Interviewer: What chemical problem does this site pose?

Designer: The target, a DUF4253 domain-containing protein from Gammaproteobacteria, presents a largely helical surface where acidic side chains lie among methionines and aromatics. A binder has to cover greasy patches while accommodating charges that prefer water.

Interviewer: The target sequence is: MNEFDIIKEKKTNGANYDLSSEDIINKLIDWNSKYGVSISHVDHNRFEISFTTLPDNLEALAQDIYSFCPDIIEQGYGCLDEMIEMFEESEQLIPDSIKEQIEGVDLNDDGYGLKVLQNVMSKDKKLVLWWD

The starting antibody Fv is: VH: EVQLQESGPSLVKPSQTLSLTCSVTGDSVTKYVWSWIRKFPGNKLEYMGYISQSGRTHYHPSLKSRISITRDTSKNQYYLQLNSVTTEDTATYYCASLTIGVWGAGTTVTVSS VL: DIVLTQSPATLSVTPGDSVSLSCRASQSYLDYLHWYQQKSHESPRLLIKYVSTLESGIPSRFSGSGSGTDFTLSINSVETEDFGMYFCQQLFFTRLTFGGGTKLEIK

Structure prediction before any mutation:
Amino acid sequence: MNEFDIIKEKKTNGANYDLSSEDIINKLIDWNSKYGVSISHVDHNRFEISFTTLPDNLEALAQDIYSFCPDIIEQGYGCLDEMIEMFEESEQLIPDSIKEQIEGVDLNDDGYGLKVLQNVMSKDKKLVLWWD
Amino acid sequence: EVQLQESGPSLVKPSQTLSLTCSVTGDSVTKYVWSWIRKFPGNKLEYMGYISQSGRTHYHPSLKSRISITRDTSKNQYYLQLNSVTTEDTATYYCASLTIGVWGAGTTVTVSS
Amino acid sequence: DIVLTQSPATLSVTPGDSVSLSCRASQSYLDYLHWYQQKSHESPRLLIKYVSTLESGIPSRFSGSGSGTDFTLSINSVETEDFGMYFCQQLFFTRLTFGGGTKLEIK
């Protein structure tokens, strides 16, 4: 009867970080109580999450998300400097979506991915969480 | 003007390490993102990983426990190491820069007893 | 994982026909989608970069279109040299993925 039972049905997990489907459901229940969440596009190692309400200061939530789902930083938003390099090598304009994500972010800062995550959350209230 | 050439063994035994070299001519190995791709029997392509301009590596998740991509700027080469191979690793291996659209000719590696 | 589904798996045509090859992504991040051709005993050849930009030296009968998760490679008036495999390729952050391919063969 849990709105997150689809996680069990799809056997969604973050096995490379020792996260079971039950661990994910418990985290979603906790976030739902604090922020109001819904999920969609659920698969074996990923889903989309939408937040109804976000705190004014996103730092704690961004750190919590990163601890729960490290890949979205380590293989995602923390790698935008390399993606910009690829566009430049291909003589292509940097996409507006990337420019928006990195607005006000110093890409030379070792921890810049958390700041990008905060930018994305503040604008979209949506994320794809994935373990790979 | 950029040209790539693979070299290495054509036959490797199961459980051994496959080691391939890509020789880059026409530009520096530090200038672009350099990839390894393989084609299986049955015409399926698999992207294996890359090494960036700064030397960072990114690997396909299914391979990350046994793959290594490195480079040697003094020889203008980059390398593939694939540990603990099985017959399922039999493929034609390509080095490439996907950002500039340049591929080597490929080298066929058979993994067999 | 990001999956690129190419359809049809095989397309049998007569030279002179016009055709469209489909590539559907399970998730799209950016318009970083390329199309490659691979003929028997050759390395892959870049045809179209960034959805619709024709690579230098590629005949104008090739074109690319699409957005979001649905992309198309079109060949206007297929020539005998066009038969072979066609692959799409996408980037999601640092993850590159090839589609399963479409074989274009003579009817």
């Amino acid at each position: 009867m849990n709105e997150f039972d689809i996680i069990k049905e799809k056997k969604t997990n973050g096995a490379n970080y020792d996260l079971s489907s039950e661990d994910i459901i418990n985290k979603l229940i906790d976030w739902n109580s604090k922020y109001g969440v819904s999920i969609s596009h659920v698969d074996h190692n990923r889903f989309e999450i939408s937040f109804t309400t976000l705190p004014d200061n996103l730092e704690a939530l961004a750190q919590d998300i990163y601890s729960f789902c490290p890949d979205i930083i380590e293989q995602g938003y923390g790698c935008l400097d390399e993606m910009i390099e690829m566009f430049e090598e291909s003589e292509q304009l940097i996409p507006d979506s990337i420019k928006e994500q990195i607005e006000g972010v110093d890409l030379n800062d070792d921890g810049y991915g958390l700041k990008v995550l905060q930018n994305v959350m503040s604008k979209d209230k949506k994320l794809v969480l994935w373990w790979d | 003007e950029v040209q790539l050439q693979e070299s290495g063994p054509s036959l490797v035994k199961p459980s051994q390490t496959l080691s391939l070299t890509c020789s880059v001519t026409g530009d520096s190995v530090t200038k672009y993102v350099w990839s390894w791709i393989r084609k299986f029997p049955g015409n399926k392509l698999e992207y294996m990983g890359y090494i960036s301009q700064s030397g960072r590596t990114h690997y396909h998740p299914s391979l990350k426990s046994r793959i290594s991509i490195t480079r040697d700027t003094s020889k203008n080469q980059y390398y593939l190491q694939l540990n603990s191979v099985t017959t399922e690793d039999t493929a034609t291996y390509y080095c490439a820069s996907l950002t500039i659209g340049v591929w080597g000719a490929g080298t066929t590696v058979t993994v067999s007893s | 994982d990001i999956v690129l589904t190419q359809s049809p798996a095989t397309l049998s045509v007569t030279p002179g026909d016009s055709v469209s090859l489909s590539c559907r992504a399970s998730q799209s991040y950016l318009d970083y989608l390329h199309w490659y051709q691979q003929k028997s005993h050759e390395s892959p050849r870049l045809l179209i970069k960034y959805v619709s930009t024709l690579e230098s030296g590629i005949p104008s009968r090739f074109s690319g279109s699409g957005s979001g998760t649905d992309f198309t490679l079109s060949i206007n008036s297929v020539e005998t040299e066009d038969f072979g495999m066609y692959f799409c390729q996408q980037l999601f952050f640092t993850r590159l993925t090839f589609g399963g391919g479409t074989k274009l063969e003579i009817k």

How should we read the comparisons?

Designer: Every structure and every effect on binding is a computational prediction, not a measurement. HC and LC mark the binder's heavy and light chains, and residues without either label belong to the target. Numbering is sequential along each chain.

Interviewer: Following LC Y50N, how does predicted binding compare with the start?

Designer: It is comparable, so the starting design stays. The tyrosine rests against F87, S90 and Q92 and hydrogen-bonds to S90, whereas asparagine only grazes Q92. Nearby, LC Y29 trades M83 and Q101 for V128, LC D31 reaches M83, and LC K49 bonds to the S90 backbone. These adjustments may offset the missing ring.

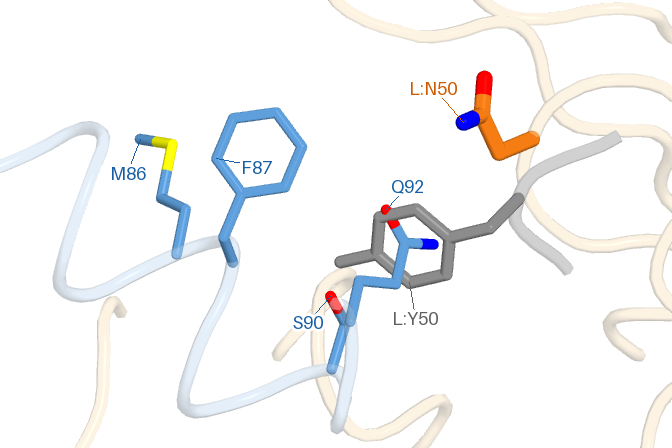
LC Y50N is shown with the old side chain in gray, the new one in orange, and target M86, F87, S90 and Q92 in blue. The close-ups each come from a single predicted structure, whose polar contacts are dashed; the discussion ignores those that don't recur across predictions.

Interviewer: Is modelled binding diminished in the LC F93Y variant?

Designer: Yes, it is predicted to weaken. This CDR-L3 phenylalanine nestles among G76, Y77, L80, M83 and W130. Tyrosine keeps most of those neighbors but exchanges Y77 for Q75. Its hydroxyl probably suits such nonpolar surroundings poorly.

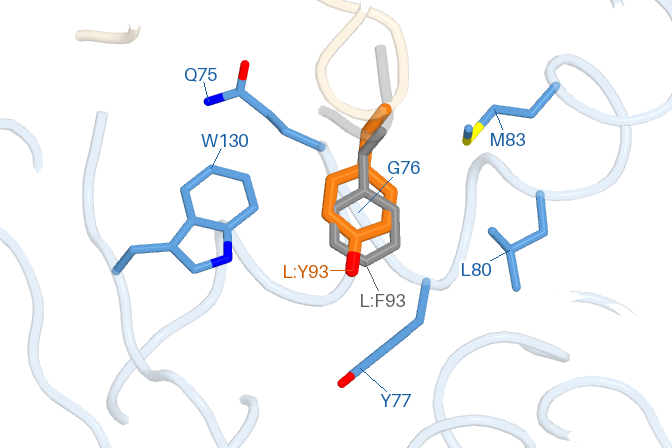
LC F93Y is shown among target Q75, G76, Y77, L80, M83 and W130.

Interviewer: Is binding expected to be better after LC Y29T, or not?

Designer: No, it is expected to be far worse. The CDR-L1 tyrosine lies against M83 and hydrogen-bonds to Q101. Threonine makes no lasting contact, presumably for lack of reach, and a new contact between LC L30 and M83 does not make up the loss.

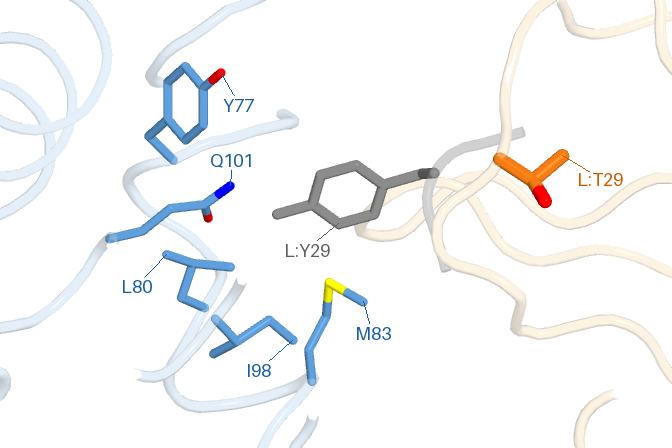
LC Y29T appears beside target Y77, L80, M83, I98 and Q101.

Interviewer: How does LC F93G compare with the best design so far?

Designer: Predicted binding is far worse. Glycine removes the ring that fits against L80, M83 and W130, which likely costs a hydrophobic anchor. The complex cannot be modelled reliably, so its new contacts are unknown.

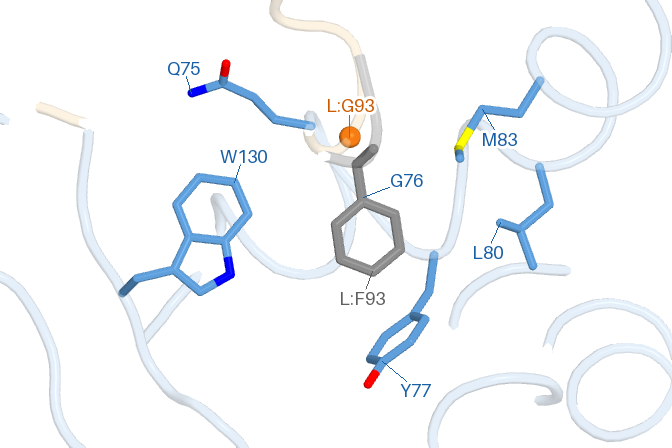
LC F93G is drawn with target residues including Y77, L80, M83 and W130.

Interviewer: Does HC R56E diminish computed binding?

Designer: Yes, the predicted loss is large. The CDR-H2 arginine forms salt bridges with D81 and E82, while glutamate hardly reaches E82, consistent with charge repulsion. The binder also shifts on the target. HC K31 gains a salt bridge to E91, but HC Q53 and HC T99 lose their hydrogen bonds to E89.

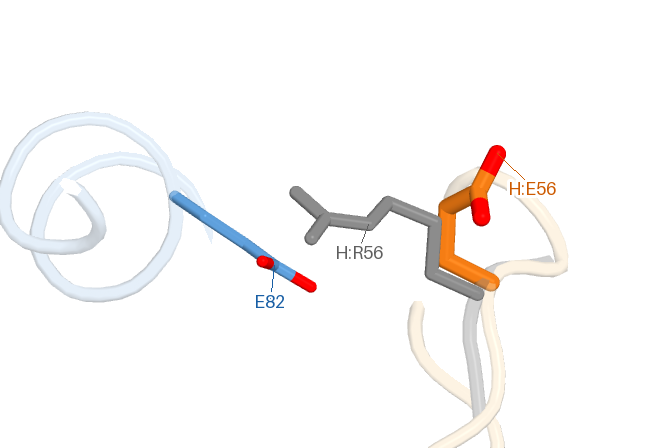
HC R56E is shown near target E82, with the old binder laid onto the new pose.

Interviewer: Is the prediction better after LC Q27R, or not?

Designer: No, modelled binding is worse. The CDR-L1 glutamine hydrogen-bonds to R46. Arginine touches R46 and V128, but replacing that bond with adjacent positive charges probably outweighs the added packing.

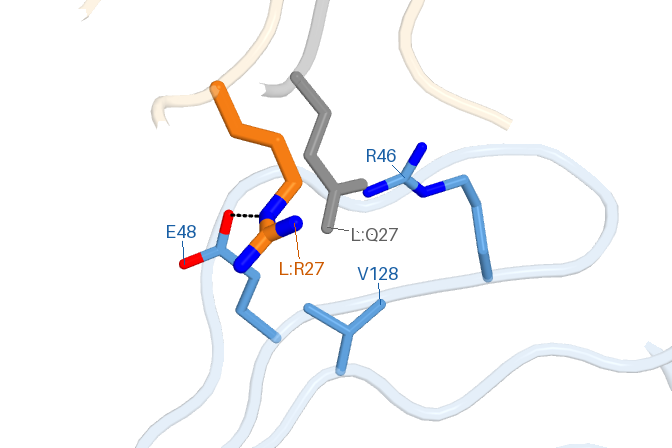
LC Q27R appears with target R46, E48 and V128.

Interviewer: Following LC Y29S, how does the binder compare?

Designer: It is predicted to bind worse. Like threonine, serine holds no stable contact where tyrosine reaches M83 and Q101. A hydroxyl on a short side chain seems insufficient, though the contacts do not explain why threonine costs more.

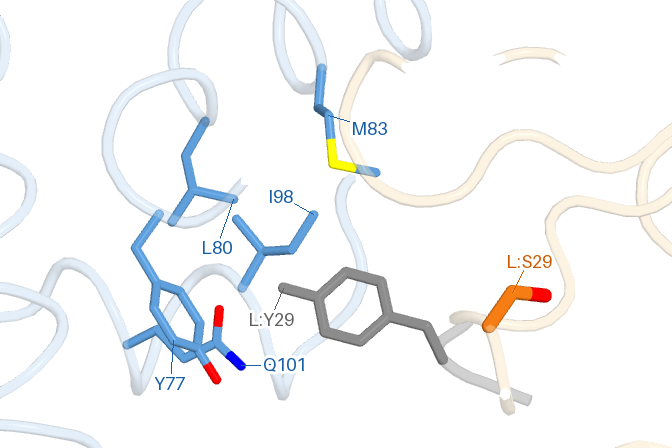
LC Y29S is shown beside target Y77, L80, M83, I98 and Q101.

Interviewer: Is expected binding diminished with LC F93I?

Designer: Yes, it falls sharply in the prediction, and no dependable binding arrangement emerges. Isoleucine is hydrophobic too, so the patch around Y77, M83 and W130 seems to need phenylalanine's size and flat shape as well as its greasiness.

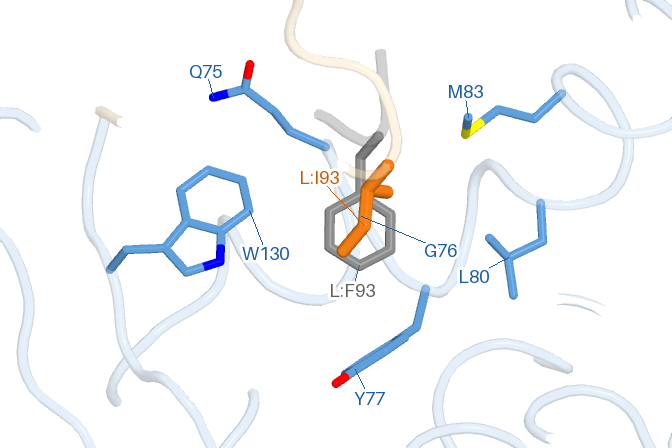
LC F93I is drawn with target residues including Y77, L80, M83 and W130.

Interviewer: Is predicted binding better after HC Q53R and HC T99S together?

Designer: Not better; it is about unchanged, and the start remains the best design so far. In CDR-H2, arginine keeps glutamine's contact with E85 and swaps a hydrogen bond to E89 for a salt bridge to E88. In CDR-H3, serine keeps threonine's bond to E89 but loses its packing on M86 and E89 and its backbone bond with S90. HC V33 and HC I100 now touch E89. Gains and losses may cancel, but this step cannot separate them.

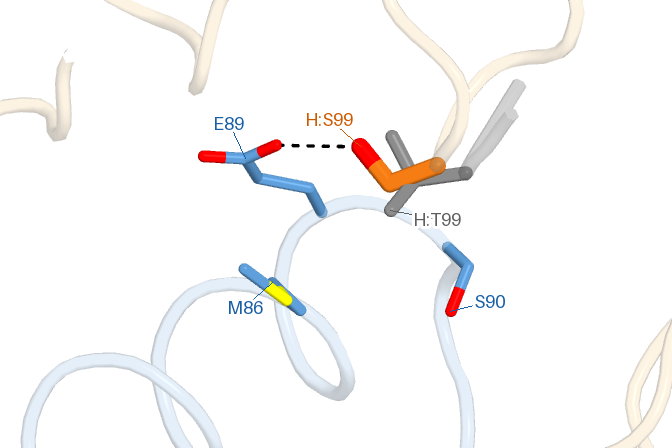
HC T99S, part of the paired substitution, appears with target M86, E89 and S90.

Interviewer: Following HC V33F, how does the binder compare with the best design so far?

Designer: It is predicted to bind better, and the substitution is carried forward. The CDR-H1 valine touches only M86. Phenylalanine extends across E82, E85, M86 and E89, and a backbone hydrogen bond forms with E89. Glutamates have nonpolar stems that a ring can cover, so broader packing plausibly explains the gain, even as HC P61 leaves D132.

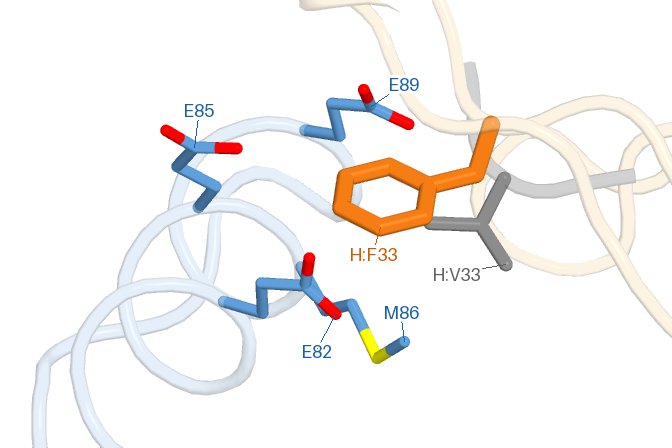
HC V33F is shown against target E82, E85, M86 and E89.

Interviewer: On that background, does HC Y32A diminish modelled binding?

Designer: Yes, the prediction is weaker, so tyrosine stays. Its ring leans on E89, which alanine scarcely touches. Neighboring HC F33 also loses its backbone bond with E89, suggesting that the tyrosine helps position the loop.

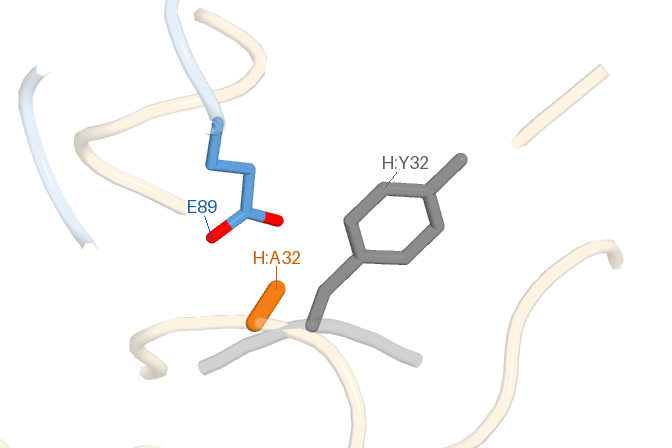
HC Y32A is drawn beside target E89.

Interviewer: Is computed binding better after HC T99S alone, or not?

Designer: Not better; it is predicted to be similar, and threonine stays. Serine again retains the hydrogen bond to E89 while giving up the packing and the S90 bond, and HC P61 returns to D132. The hydroxyl may matter more here than the methyl group.

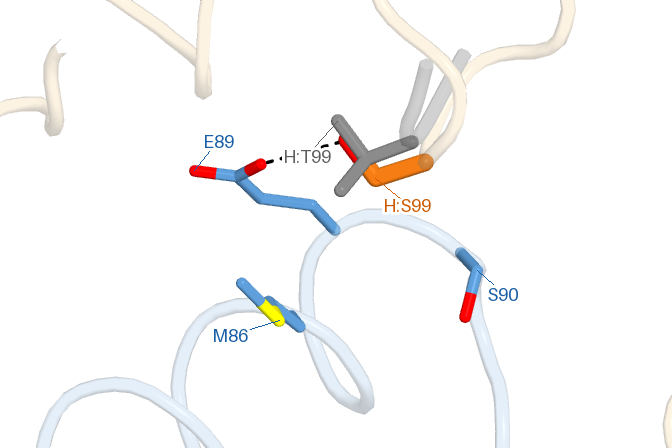
HC T99S appears with target M86, E89 and S90.

Interviewer: How does the binder compare following LC Y50E?

Designer: It is expected to bind better, so this joins HC V33F. The CDR-L2 tyrosine touches F87 and Q92 and bonds to S90, while glutamate rests on Q92 and hydrogen-bonds to it. HC F33 loses its packing on E89. The Q92 bond, which asparagine lacks, may help, but asparagine's neutral result comes from a different background.

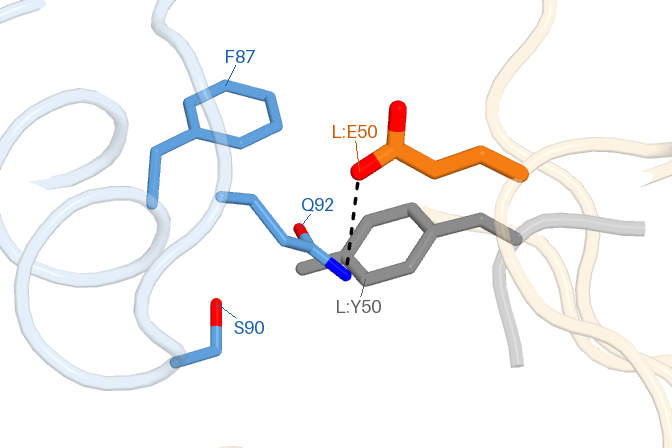
LC Y50E is shown with target F87, S90 and Q92.

Interviewer: Is predicted binding diminished with HC H58R plus LC Y32L?

Designer: No, it is predicted to be enhanced, and both are kept. In CDR-H2, arginine turns histidine's hydrogen bond to E82 into a salt bridge. In CDR-L1, leucine takes over tyrosine's contact with F87. Meanwhile LC L30 leaves F87, and LC E50 stops packing against Q92. The charge pairing is a plausible contributor, but neither substitution can be credited alone.

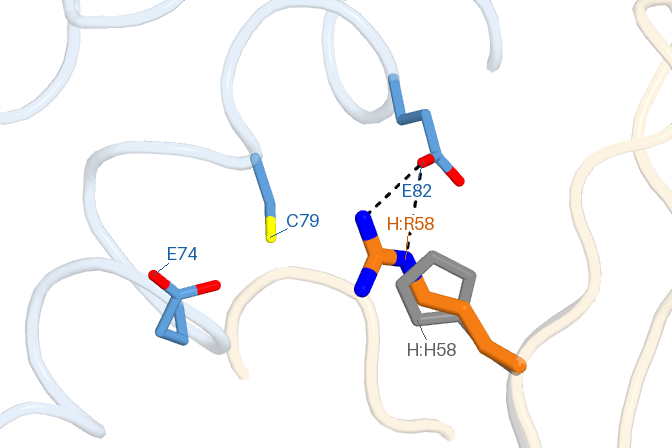
HC H58R is drawn near target E74, C79 and E82.

Interviewer: Which design is best overall?

Designer: The one combining HC V33F, HC H58R, LC Y32L and LC Y50E, which is predicted to bind far better than the start, with a confidently modelled interface. Its sequence is: VH: EVQLQESGPSLVKPSQTLSLTCSVTGDSVTKYFWSWIRKFPGNKLEYMGYISQSGRTRYHPSLKSRISITRDTSKNQYYLQLNSVTTEDTATYYCASLTIGVWGAGTTVTVSS VL: DIVLTQSPATLSVTPGDSVSLSCRASQSYLDLLHWYQQKSHESPRLLIKEVSTLESGIPSRFSGSGSGTDFTLSINSVETEDFGMYFCQQLFFTRLTFGGGTKLEIK

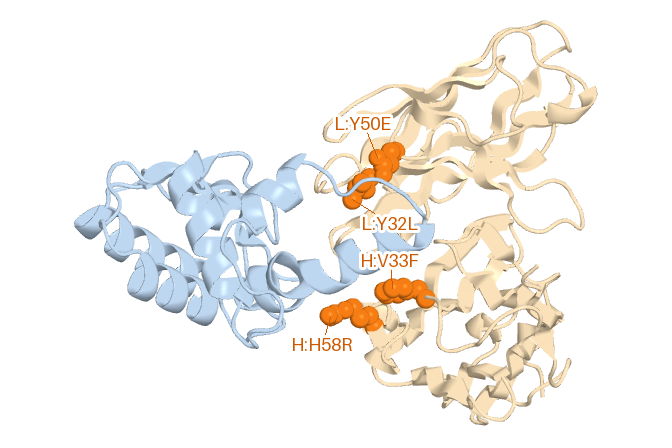
The whole final complex shows the target in pale blue and the binder in pale orange, with side chains that differ from the start as orange spheres.

Interviewer: What does this target want from a binder?

Designer: The predictions favor well-fitted aromatics: LC F93 against Y77, L80, M83 and W130, LC Y29 spanning M83 and Q101, and HC Y32 and HC F33 along the helix bearing M86 and E89. They also favor positive charge facing D81 and E82, most clearly at HC R56, with HC R58 supported only alongside LC L32. Either HC T99 or HC S99 supplies a hydroxyl for E89. LC E50 is preferred to tyrosine, although the final contacts do not show why.

They argue against shrinking LC Y29 or HC Y32, replacing LC F93 even with tyrosine or isoleucine, and placing negative charge opposite D81 and E82 or positive charge beside R46.